Scientist: What are we starting with, and how does it sit?

The target, PRTRC system protein C from Mucilaginibacter: MKVNKLQRVFLHKVNGQDIRLTDPNENFTISDVQHFYGGTYPILTNAKITGPEIVNGEAQYRFETTMGTKG

The starting nanobody, numbered sequentially along its chain: QVQLQQSGGGLVQAGGSLRLSCAASGRTFSNYFMGWFRQAPGKEREFVGGITGGGGYTTYADSVRGRFTISRDDAKATVYLQMNSLKPEDTAVYYCATVRLRPLGGYIPPEWIWGQGTQVTVSS

Here is the predicted structure of the unmutated complex.
């Protein structure tokens, strides 16, 4: 019997707006997803990933990036 | 539109090795993820492994980790799957795949592009 599995969604904020990054494959680890998108969005490669939060039946993950000067 | 041309399959004894190739034609895809999938008769297509554009990150399904190696040659627009220590359960049609990312109004769905498939048969 197949258990319920929530669709994963990955959020990345660009210019104050969330962009939804579709799960490329259910069998990817979170790190795999990060590197999958990091090829197009290099800033995500070093992002901290938070979540999941369950919202409307979805498991929502968020890429948290650091924007600006590091000290 | 990009097209993927696969080669390198065949029949091999258990414990043997094969190297699969997947060459892209059309526009440049060097910044795109390249993956390998396989489908055995009566089963769903499953992820085998992948490599990021620009290199540097590879990932593998647990069932092949340590036995299969993915590499790419971006100058030739080609990705390779080196399969070692093959087992009868590795028998399947192997597909290479790449992805196009098109932003659509606040989200970016992956659009998978598939090669034609190549049969790998591992005899006991």
């Amino acid at each position: 019997m197949k258990v319920n599995k929530l669709q994963r969604v990955f959020l990345h904020k660009v210019n104050g707006q969330d962009i939804r990054l579709t799960d490329p494959n259910e069998n990817f680890t979170i790190s795999d997803v990060q590197h999958f998108y990091g090829g197009t969005y290099p800033i995500l490669t070093n992002a901290k990933i938070t979540g999941p939060e369950i919202v409307n039946g979805e498991a929502q993950y968020r890429f948290e990036t650091t924007m600006g000067t590091k000290g | 539109q990009v097209q993927l041309q696969q080669s390198g399959g065949g029949l091999v004894q258990a414990g043997g090795s094969l190297r699969l190739s997947c060459a892209a034609s059309g526009r440049t895809f060097s910044n795109y993820f390249m993956g390998w999938f396989r489908q055995a008769p009566g089963k769903e297509r499953e992820f085998v492994g992948g490599i990021t554009g620009g290199g540097g990150y590879t990932t593998y399904a647990d069932s092949v980790r340590g036995r299969f190696t993915i590499s790419r040659d971006d100058a030739k627009a080609t990705v390779y799957l080196q399969m070692n220590s093959l087992k009868p359960e590795d028998t399947a049609v192997y597909y290479c795949a790449t992805v196009r990312l098109r932003p659509l109004g606040g989200y970016i769905p992956p659009e998978w592009i598939w090669g034609q498939g190549t049969q790998v048969t591992v005899s006991s």

Colleague: Every structure here, and every gain, loss or unchanged result, is a computed estimate rather than a measurement. The binder's CDR3 pairs backbone to backbone with target Arg20 and Thr22, while its hydrophobic side chains gather around target Phe36. CDR2 meets the target's helix at Ser31, Asp32 and His35, and CDR1 and framework Phe47 touch target Phe28.

Scientist: Take tyrosine in place of the binder's Thr59 in CDR2, with phenylalanine in place of both Leu101 and Gly106 in CDR3. Thr59 hydrogen-bonds to target Asp32, Leu101 touches target Phe36, Tyr37 and Thr40, and Gly106 pairs with target Arg20.

Colleague: That is predicted to be harmful. The mutant has no reliable placement, so its contacts cannot tell us why.

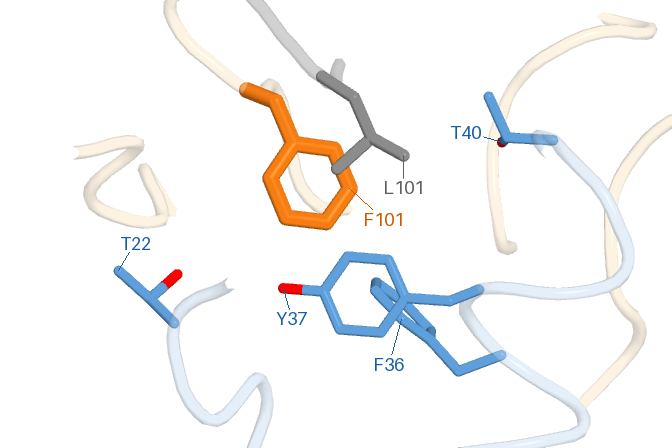
Phenylalanine in place of Leu101 near target Phe36, Tyr37 and Thr40, with the old side chain gray, the new one orange and the target blue. In every panel, a dashed line is a polar contact in that particular model; some don't hold up in repeat predictions, and the text doesn't count them.

Scientist: What about serine in place of Phe33 and Leu101, and arginine in place of Tyr57? Phe33, in CDR1, touches target Phe28 and Phe36. Tyr57, in CDR2, hydrogen-bonds to target Ser31 and Asp32 and lies against His35.

Colleague: The prediction is very harmful, with no dependable pose. Two small polar serines probably strip hydrophobic cover from target Phe36.

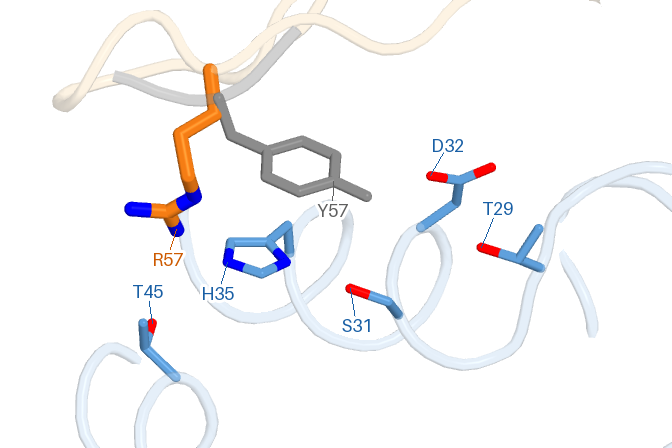
Arginine in place of Tyr57, overlaid on the parent's pose near target Ser31, Asp32 and His35.

Scientist: And tryptophan in place of Tyr57 and Tyr107, with isoleucine in place of Trp112? In CDR3, Tyr107 rests on target Arg20, while Trp112 covers target Pro24 and Phe36 and hydrogen-bonds to Pro24's backbone.

Colleague: This is predicted to be very harmful, and the placement is uncertain. Isoleucine cannot supply Trp112's side-chain hydrogen bond, which may contribute.

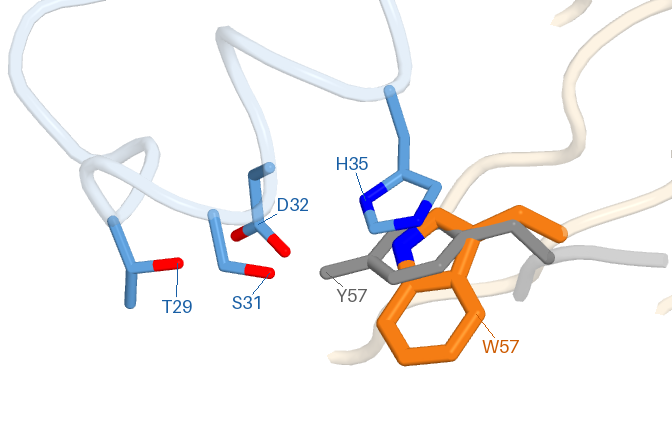
Tryptophan in place of Tyr57, overlaid on the parent's pose near target Ser31, Asp32 and His35.

Scientist: Suppose CDR3 takes phenylalanine in place of Leu101, glutamate in place of Tyr107, and threonine in place of Pro109, which only grazes target Thr22.

Colleague: These are predicted to be very helpful, and the mutant becomes the parent sequence. Phe101 keeps leucine's partners, Thr109 remains peripheral, and Glu107 touches target Thr22 and forms a salt bridge with target Arg20. The binder's Trp112 also reaches target Phe28. Charge pairing may help, but no substitution can take sole credit.

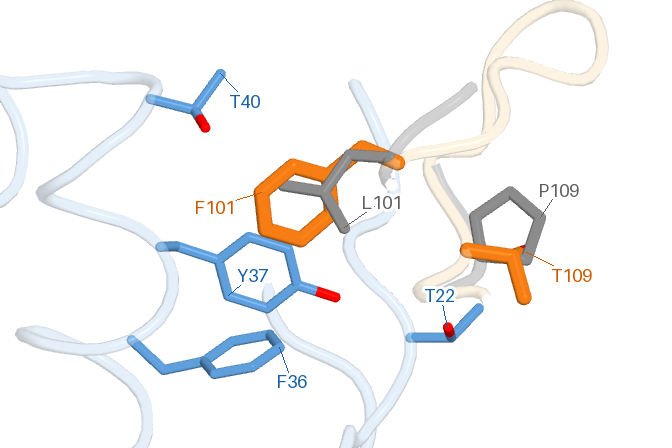
Phenylalanine in place of Leu101 and threonine in place of Pro109, near target Thr22, Phe36, Tyr37 and Thr40.

Scientist: How about leucine in place of Phe33, aspartate in place of Tyr57 and proline in place of Thr59? The latter two both hydrogen-bond to target Asp32.

Colleague: Very harmful is the prediction, without a trustworthy pose. Aspartate could repel target Asp32, and proline cannot donate a hydrogen bond to it.

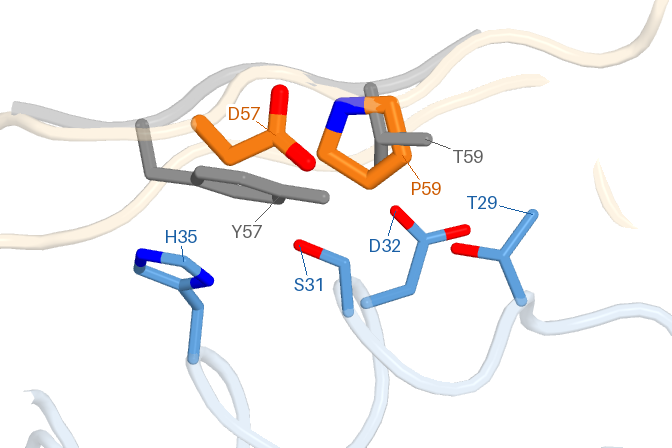
Aspartate in place of Tyr57 and proline in place of Thr59, overlaid on the parent's pose near target Ser31, Asp32 and His35.

Scientist: Consider threonine in place of Tyr57, leucine in place of Gly106, and tyrosine in place of Val99, a CDR3 residue touching target Phe36.

Colleague: Together they are predicted to be harmful. Leu106 reaches target Gln17 and Ile19, and Tyr99 hydrogen-bonds to target Thr40. However, Thr57 hardly reaches the helix, and the binder's Phe101 loses target Phe36. Those losses may outweigh the gains.

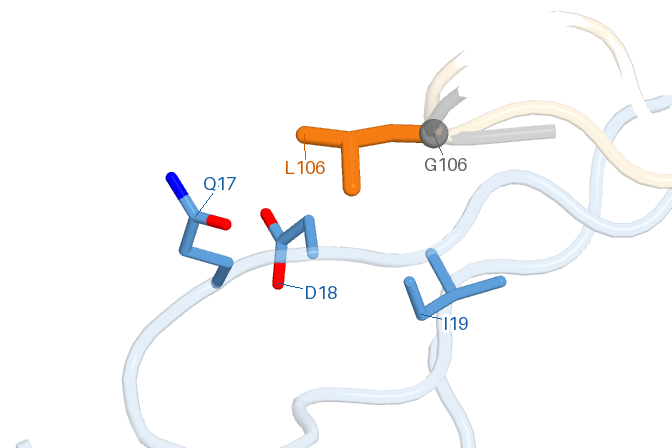
Leucine in place of Gly106, near target Gln17, Asp18 and Ile19.

Scientist: And leucine in place of Gly106 alone, where glycine offers only its backbone bond to target Arg20?

Colleague: Alone it is predicted to be helpful, and it joins the parent sequence. Leucine keeps that bond and lies against target Gln17 and Ile19, probably burying more nonpolar surface along the strand. The gain comes even though the binder's Glu107 loses its salt bridge.

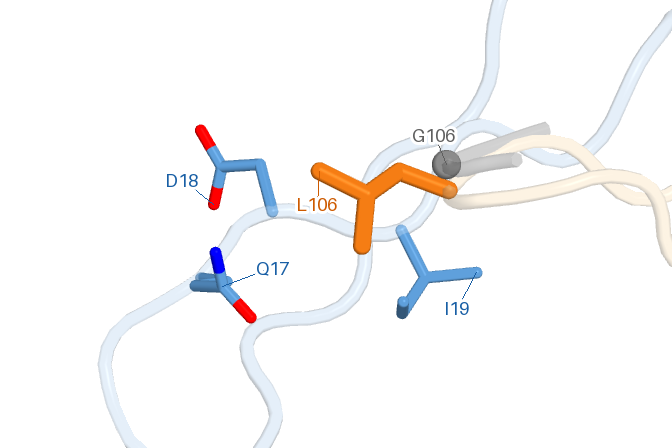
Leucine in place of Gly106, beside target Gln17, Asp18 and Ile19.

Scientist: What of isoleucine in place of Val99, glutamate in place of the peripheral Thr109, and leucine in place of Pro110, which sits against target Pro24 and Phe36?

Colleague: The combination is predicted to be harmful. The new residues keep their partners, and Leu110 adds target Thr22, but the binder's Ile108 loses target Tyr41 and other contacts slip. Perhaps proline's rigidity helps hold CDR3 in shape.

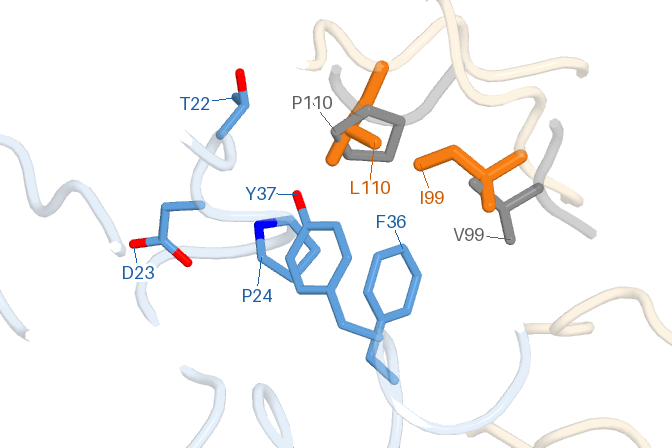
Leucine in place of Pro110 and isoleucine in place of Val99, near target Thr22, Pro24 and Phe36.

Scientist: Just isoleucine in place of Phe33, which touches target Phe28 and Phe36?

Colleague: That substitution is predicted to be harmful. Ile33 reaches only Phe36, and the binder's Tyr57 loses its bond to target Ser31. A flat ring may fit this aromatic patch better than a branched chain.

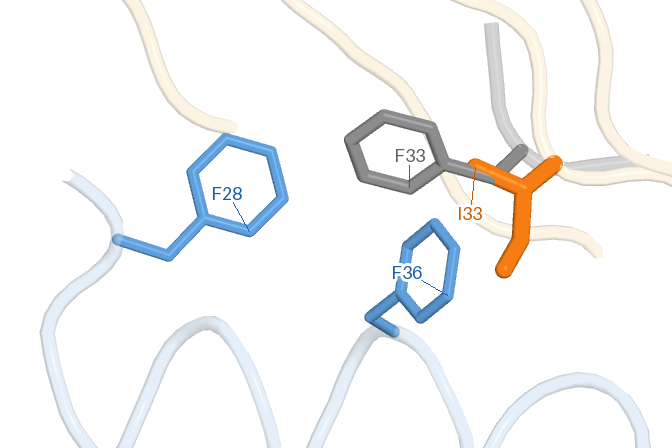
Isoleucine in place of Phe33, near target Phe28 and Phe36.

Scientist: Just tryptophan in place of Tyr57, against target Ser31, Asp32 and His35?

Colleague: It is predicted to be harmless, though no gain, so tyrosine stays. Tryptophan lies on Ser31 and His35 and still hydrogen-bonds to Asp32. Another ring bearing a hydrogen-bond donor seems able to do the job.

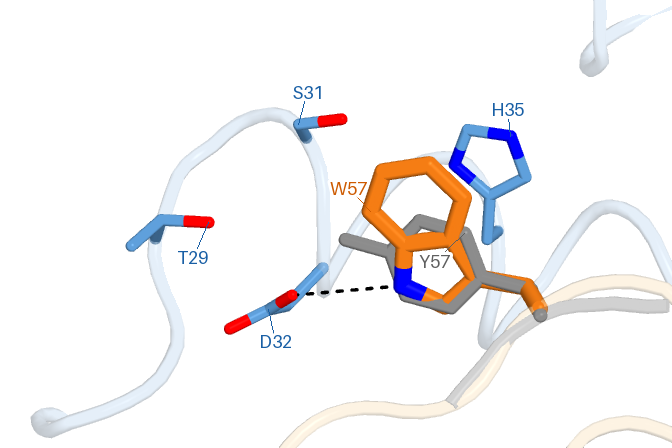
Tryptophan in place of Tyr57, near target Ser31, Asp32 and His35.

Scientist: Take leucine in place of Phe33, phenylalanine in place of Leu106 on the target's strand, and glutamine in place of Pro110 beside target Phe36.

Colleague: This mutant's substitutions are predicted to be very harmful. Leu33 loses target Phe28, Phe106 keeps leucine's contacts, and Gln110 adds hydrogen bonds to target Thr22 and Tyr37. Those bonds may not repay the loss of an aromatic ring and a rigid proline.

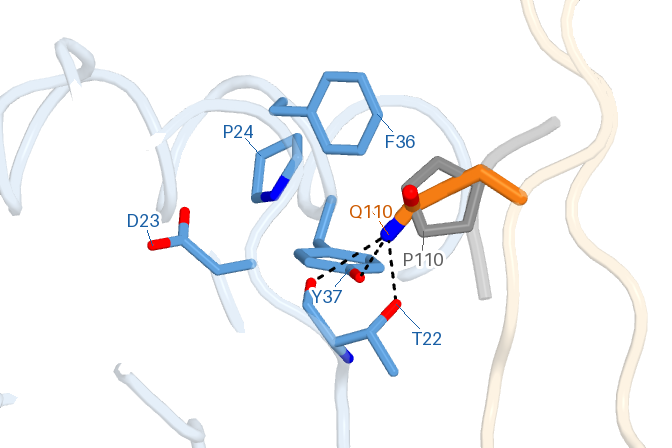
Glutamine in place of Pro110, near target Thr22, Pro24, Phe36 and Tyr37.

Scientist: What about glutamine in place of Thr109, which merely brushes target Thr22?

Colleague: The prediction is harmless, and the parent sequence stays. Glutamine hardly touches the target either, which probably explains the tolerance. The binder's Glu107 trades packing against Thr22 for a hydrogen bond.

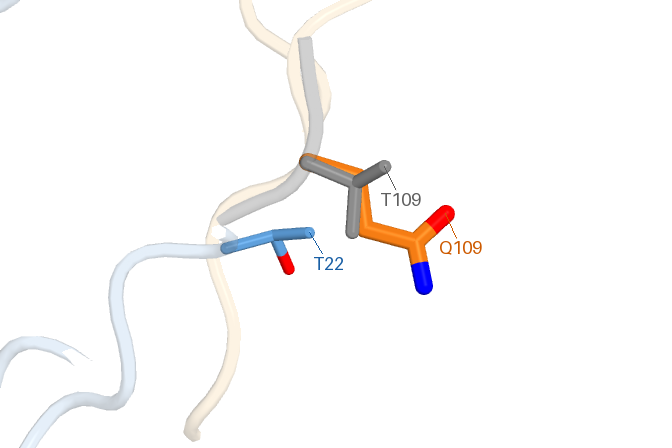
Glutamine in place of Thr109, near target Thr22.

Scientist: And tyrosine in place of Phe33, glycine in place of Leu106, and valine in place of Arg100, a CDR3 residue without a lasting target contact?

Colleague: They are predicted to be harmful. Val100 makes no lasting contact, Tyr33 touches only target Phe36, and the binder's Tyr57 loses some helix contacts. Glycine gives up target Gln17 and Ile19, a likely cost despite the return of Glu107's salt bridge.

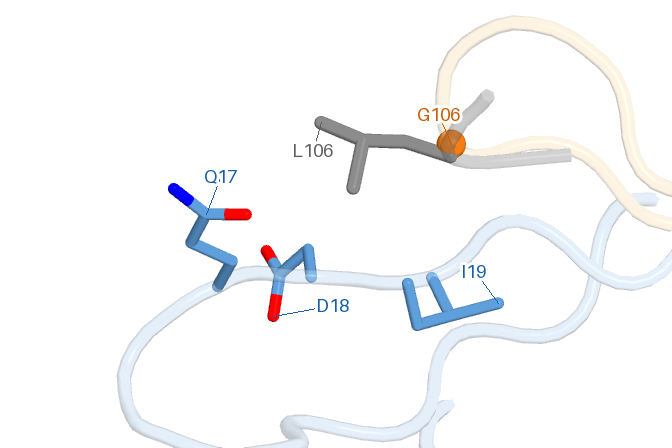
Glycine in place of Leu106, near target Gln17, Asp18 and Ile19.

Scientist: Suppose those substitutions at 33 and 106 come instead with serine in place of the binder's Thr28, a CDR1 residue that holds no target contact.

Colleague: Again the set is predicted to be harmful. Ser28 adds no contact, and the salt bridge returns while the leucine's packing disappears. That packing seems the more valuable of the two.

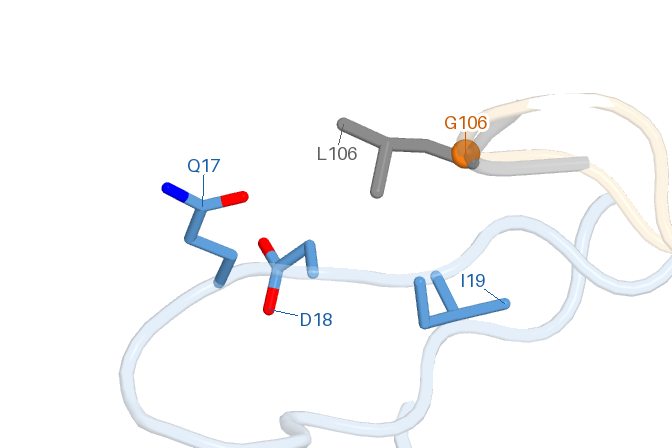
Glycine in place of Leu106, beside target Gln17, Asp18 and Ile19.

Scientist: How does histidine in place of Thr52 fare? That CDR2 threonine touches target His35.

Colleague: It is predicted to be harmless but is not kept. Histidine also reaches target Phe36, and the binder's Asn31 gains backbone bonds to target Thr40. Meanwhile the binder's Tyr57 loses bonds to target Ser31 and Asp32, so the effects may cancel.

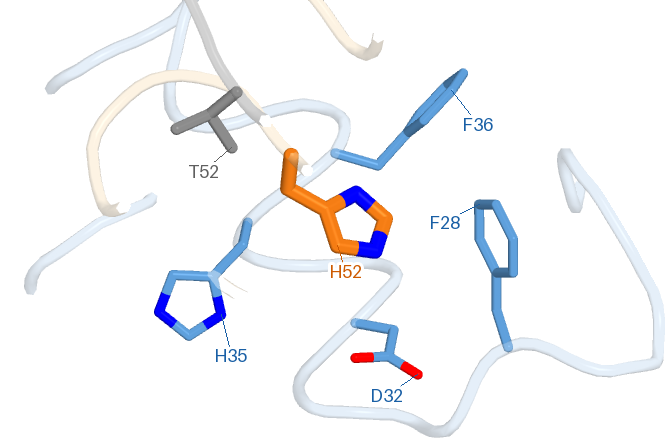
Histidine in place of Thr52, near target Asp32, His35 and Phe36.

Scientist: What about tyrosine in place of Phe33, glycine in place of Leu106, and proline in place of Phe101, which now touches target Phe36, Tyr37, Thr40 and Tyr41?

Colleague: That is predicted to be very harmful, and no convincing pose emerges. The other two substitutions fare less badly without proline, which may bend CDR3 and underfill this aromatic patch.

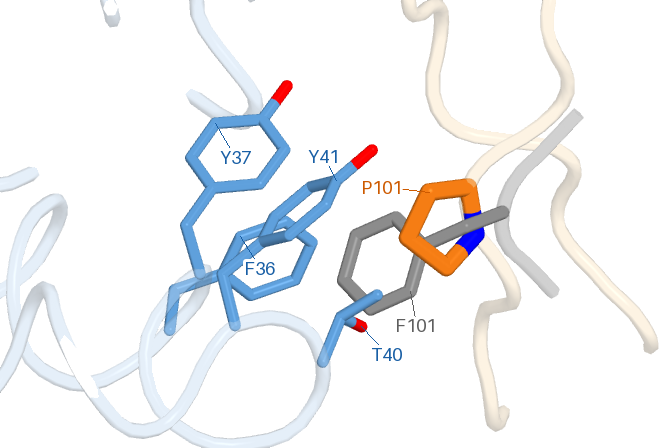
Proline in place of Phe101, near target Phe36, Tyr37, Thr40 and Tyr41.

Scientist: Consider tryptophan in place of Phe33 at the target's phenylalanines, leucine in place of Tyr57 at its helix, and asparagine in place of Leu106 at its strand.

Colleague: The predicted effect is harmful. Trp33 keeps both partners, but Leu57 retains only target His35, and Asn106 only the backbone bond. Lost helix hydrogen bonds and strand packing are plausible causes.

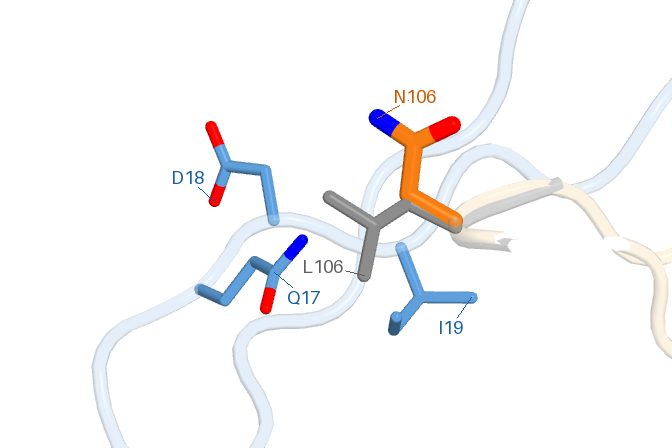
Asparagine in place of Leu106, near target Gln17, Asp18 and Ile19.

Scientist: And glutamate in place of the binder's Asn31 in CDR1, lysine in place of Thr59, and isoleucine in place of Trp112? Asn31 skims target Thr40, Thr59 bonds to target Asp32, and Trp112 contacts target Pro24, Phe28 and Phe36.

Colleague: These are predicted to be harmful. Glu31's backbone bonds to Thr40 and Lys59 forms a salt bridge with Asp32, but Ile112 keeps no steady contact. Losing the tryptophan probably outweighs those additions.

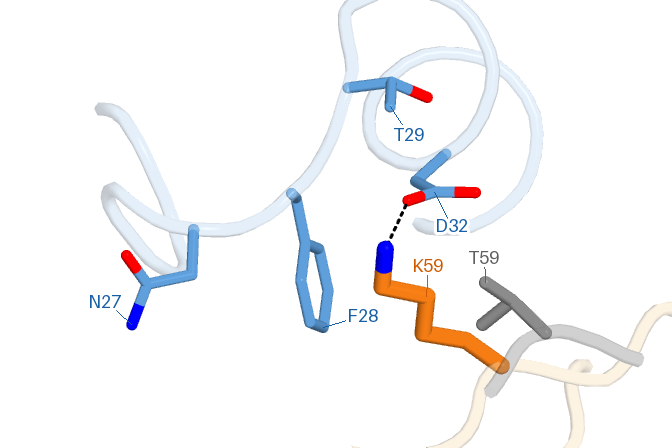
Lysine in place of Thr59, near target Phe28 and Asp32.

Scientist: What about tyrosine in place of Phe33, leucine in place of Phe101, and proline in place of Gly53? Both phenylalanines touch target Phe36, while Gly53, in CDR2, has no stable contact.

Colleague: The set is predicted to be helpful and becomes the parent sequence. Pro53 settles against target Gly39, while Tyr33 gives up target Phe28 and Leu101 gives up target Tyr41. Proline may add a snug contact and stiffen CDR2, though its effect is not isolated.

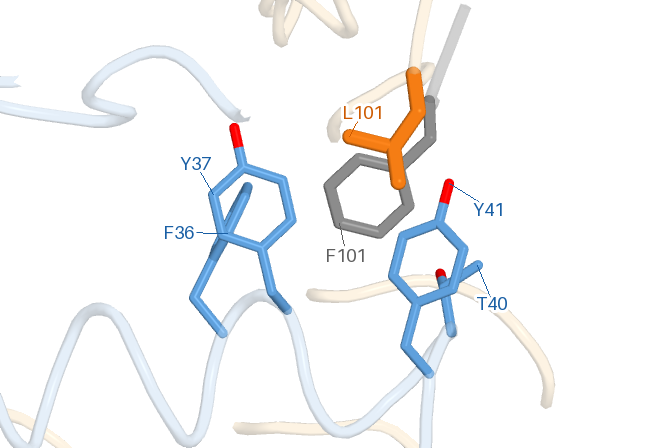
Leucine in place of Phe101, near target Phe36, Tyr37, Thr40 and Tyr41.

Scientist: Which design is best overall?

Colleague: That mutant, which is predicted to be far better than the start and has a confidently modelled interface. It carries Tyr33, Pro53, Leu106, Glu107 and Thr109, with the original Leu101 restored.

Its sequence: QVQLQQSGGGLVQAGGSLRLSCAASGRTFSNYYMGWFRQAPGKEREFVGGITPGGGYTTYADSVRGRFTISRDDAKATVYLQMNSLKPEDTAVYYCATVRLRPLGLEITPEWIWGQGTQVTVSS

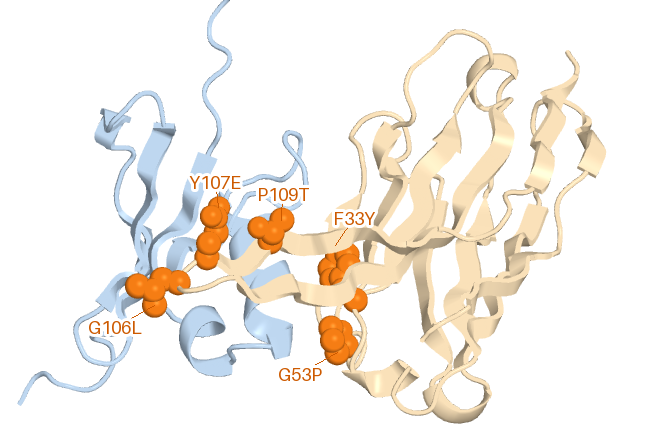
The final complex, with the target pale blue, the binder pale orange and side chains that differ from the start as orange spheres.

Scientist: So what does this target want from a binder?

Colleague: The predictions favor hydrophobic cover around target Phe36, from an aromatic ring at binder position 33, Val99, leucine or phenylalanine at 101, Pro110 and Trp112. Along the target's strand, they favor backbone pairing from binder positions 106 and 108, with leucine at 106 covering target Gln17 and Ile19. At target Asp32, they favor tyrosine or tryptophan at binder position 57, alongside Thr59. The binder's Pro53 and Glu107 arrive in helpful combinations, so their individual worth is uncertain, while position 109 tolerates threonine or glutamine.

The predictions argue against isoleucine at 33 and glycine at 106. Less directly, they discourage proline at 101, nonaromatic residues at 57, and giving up Pro110 or Trp112, even when new hydrogen bonds or salt bridges appear.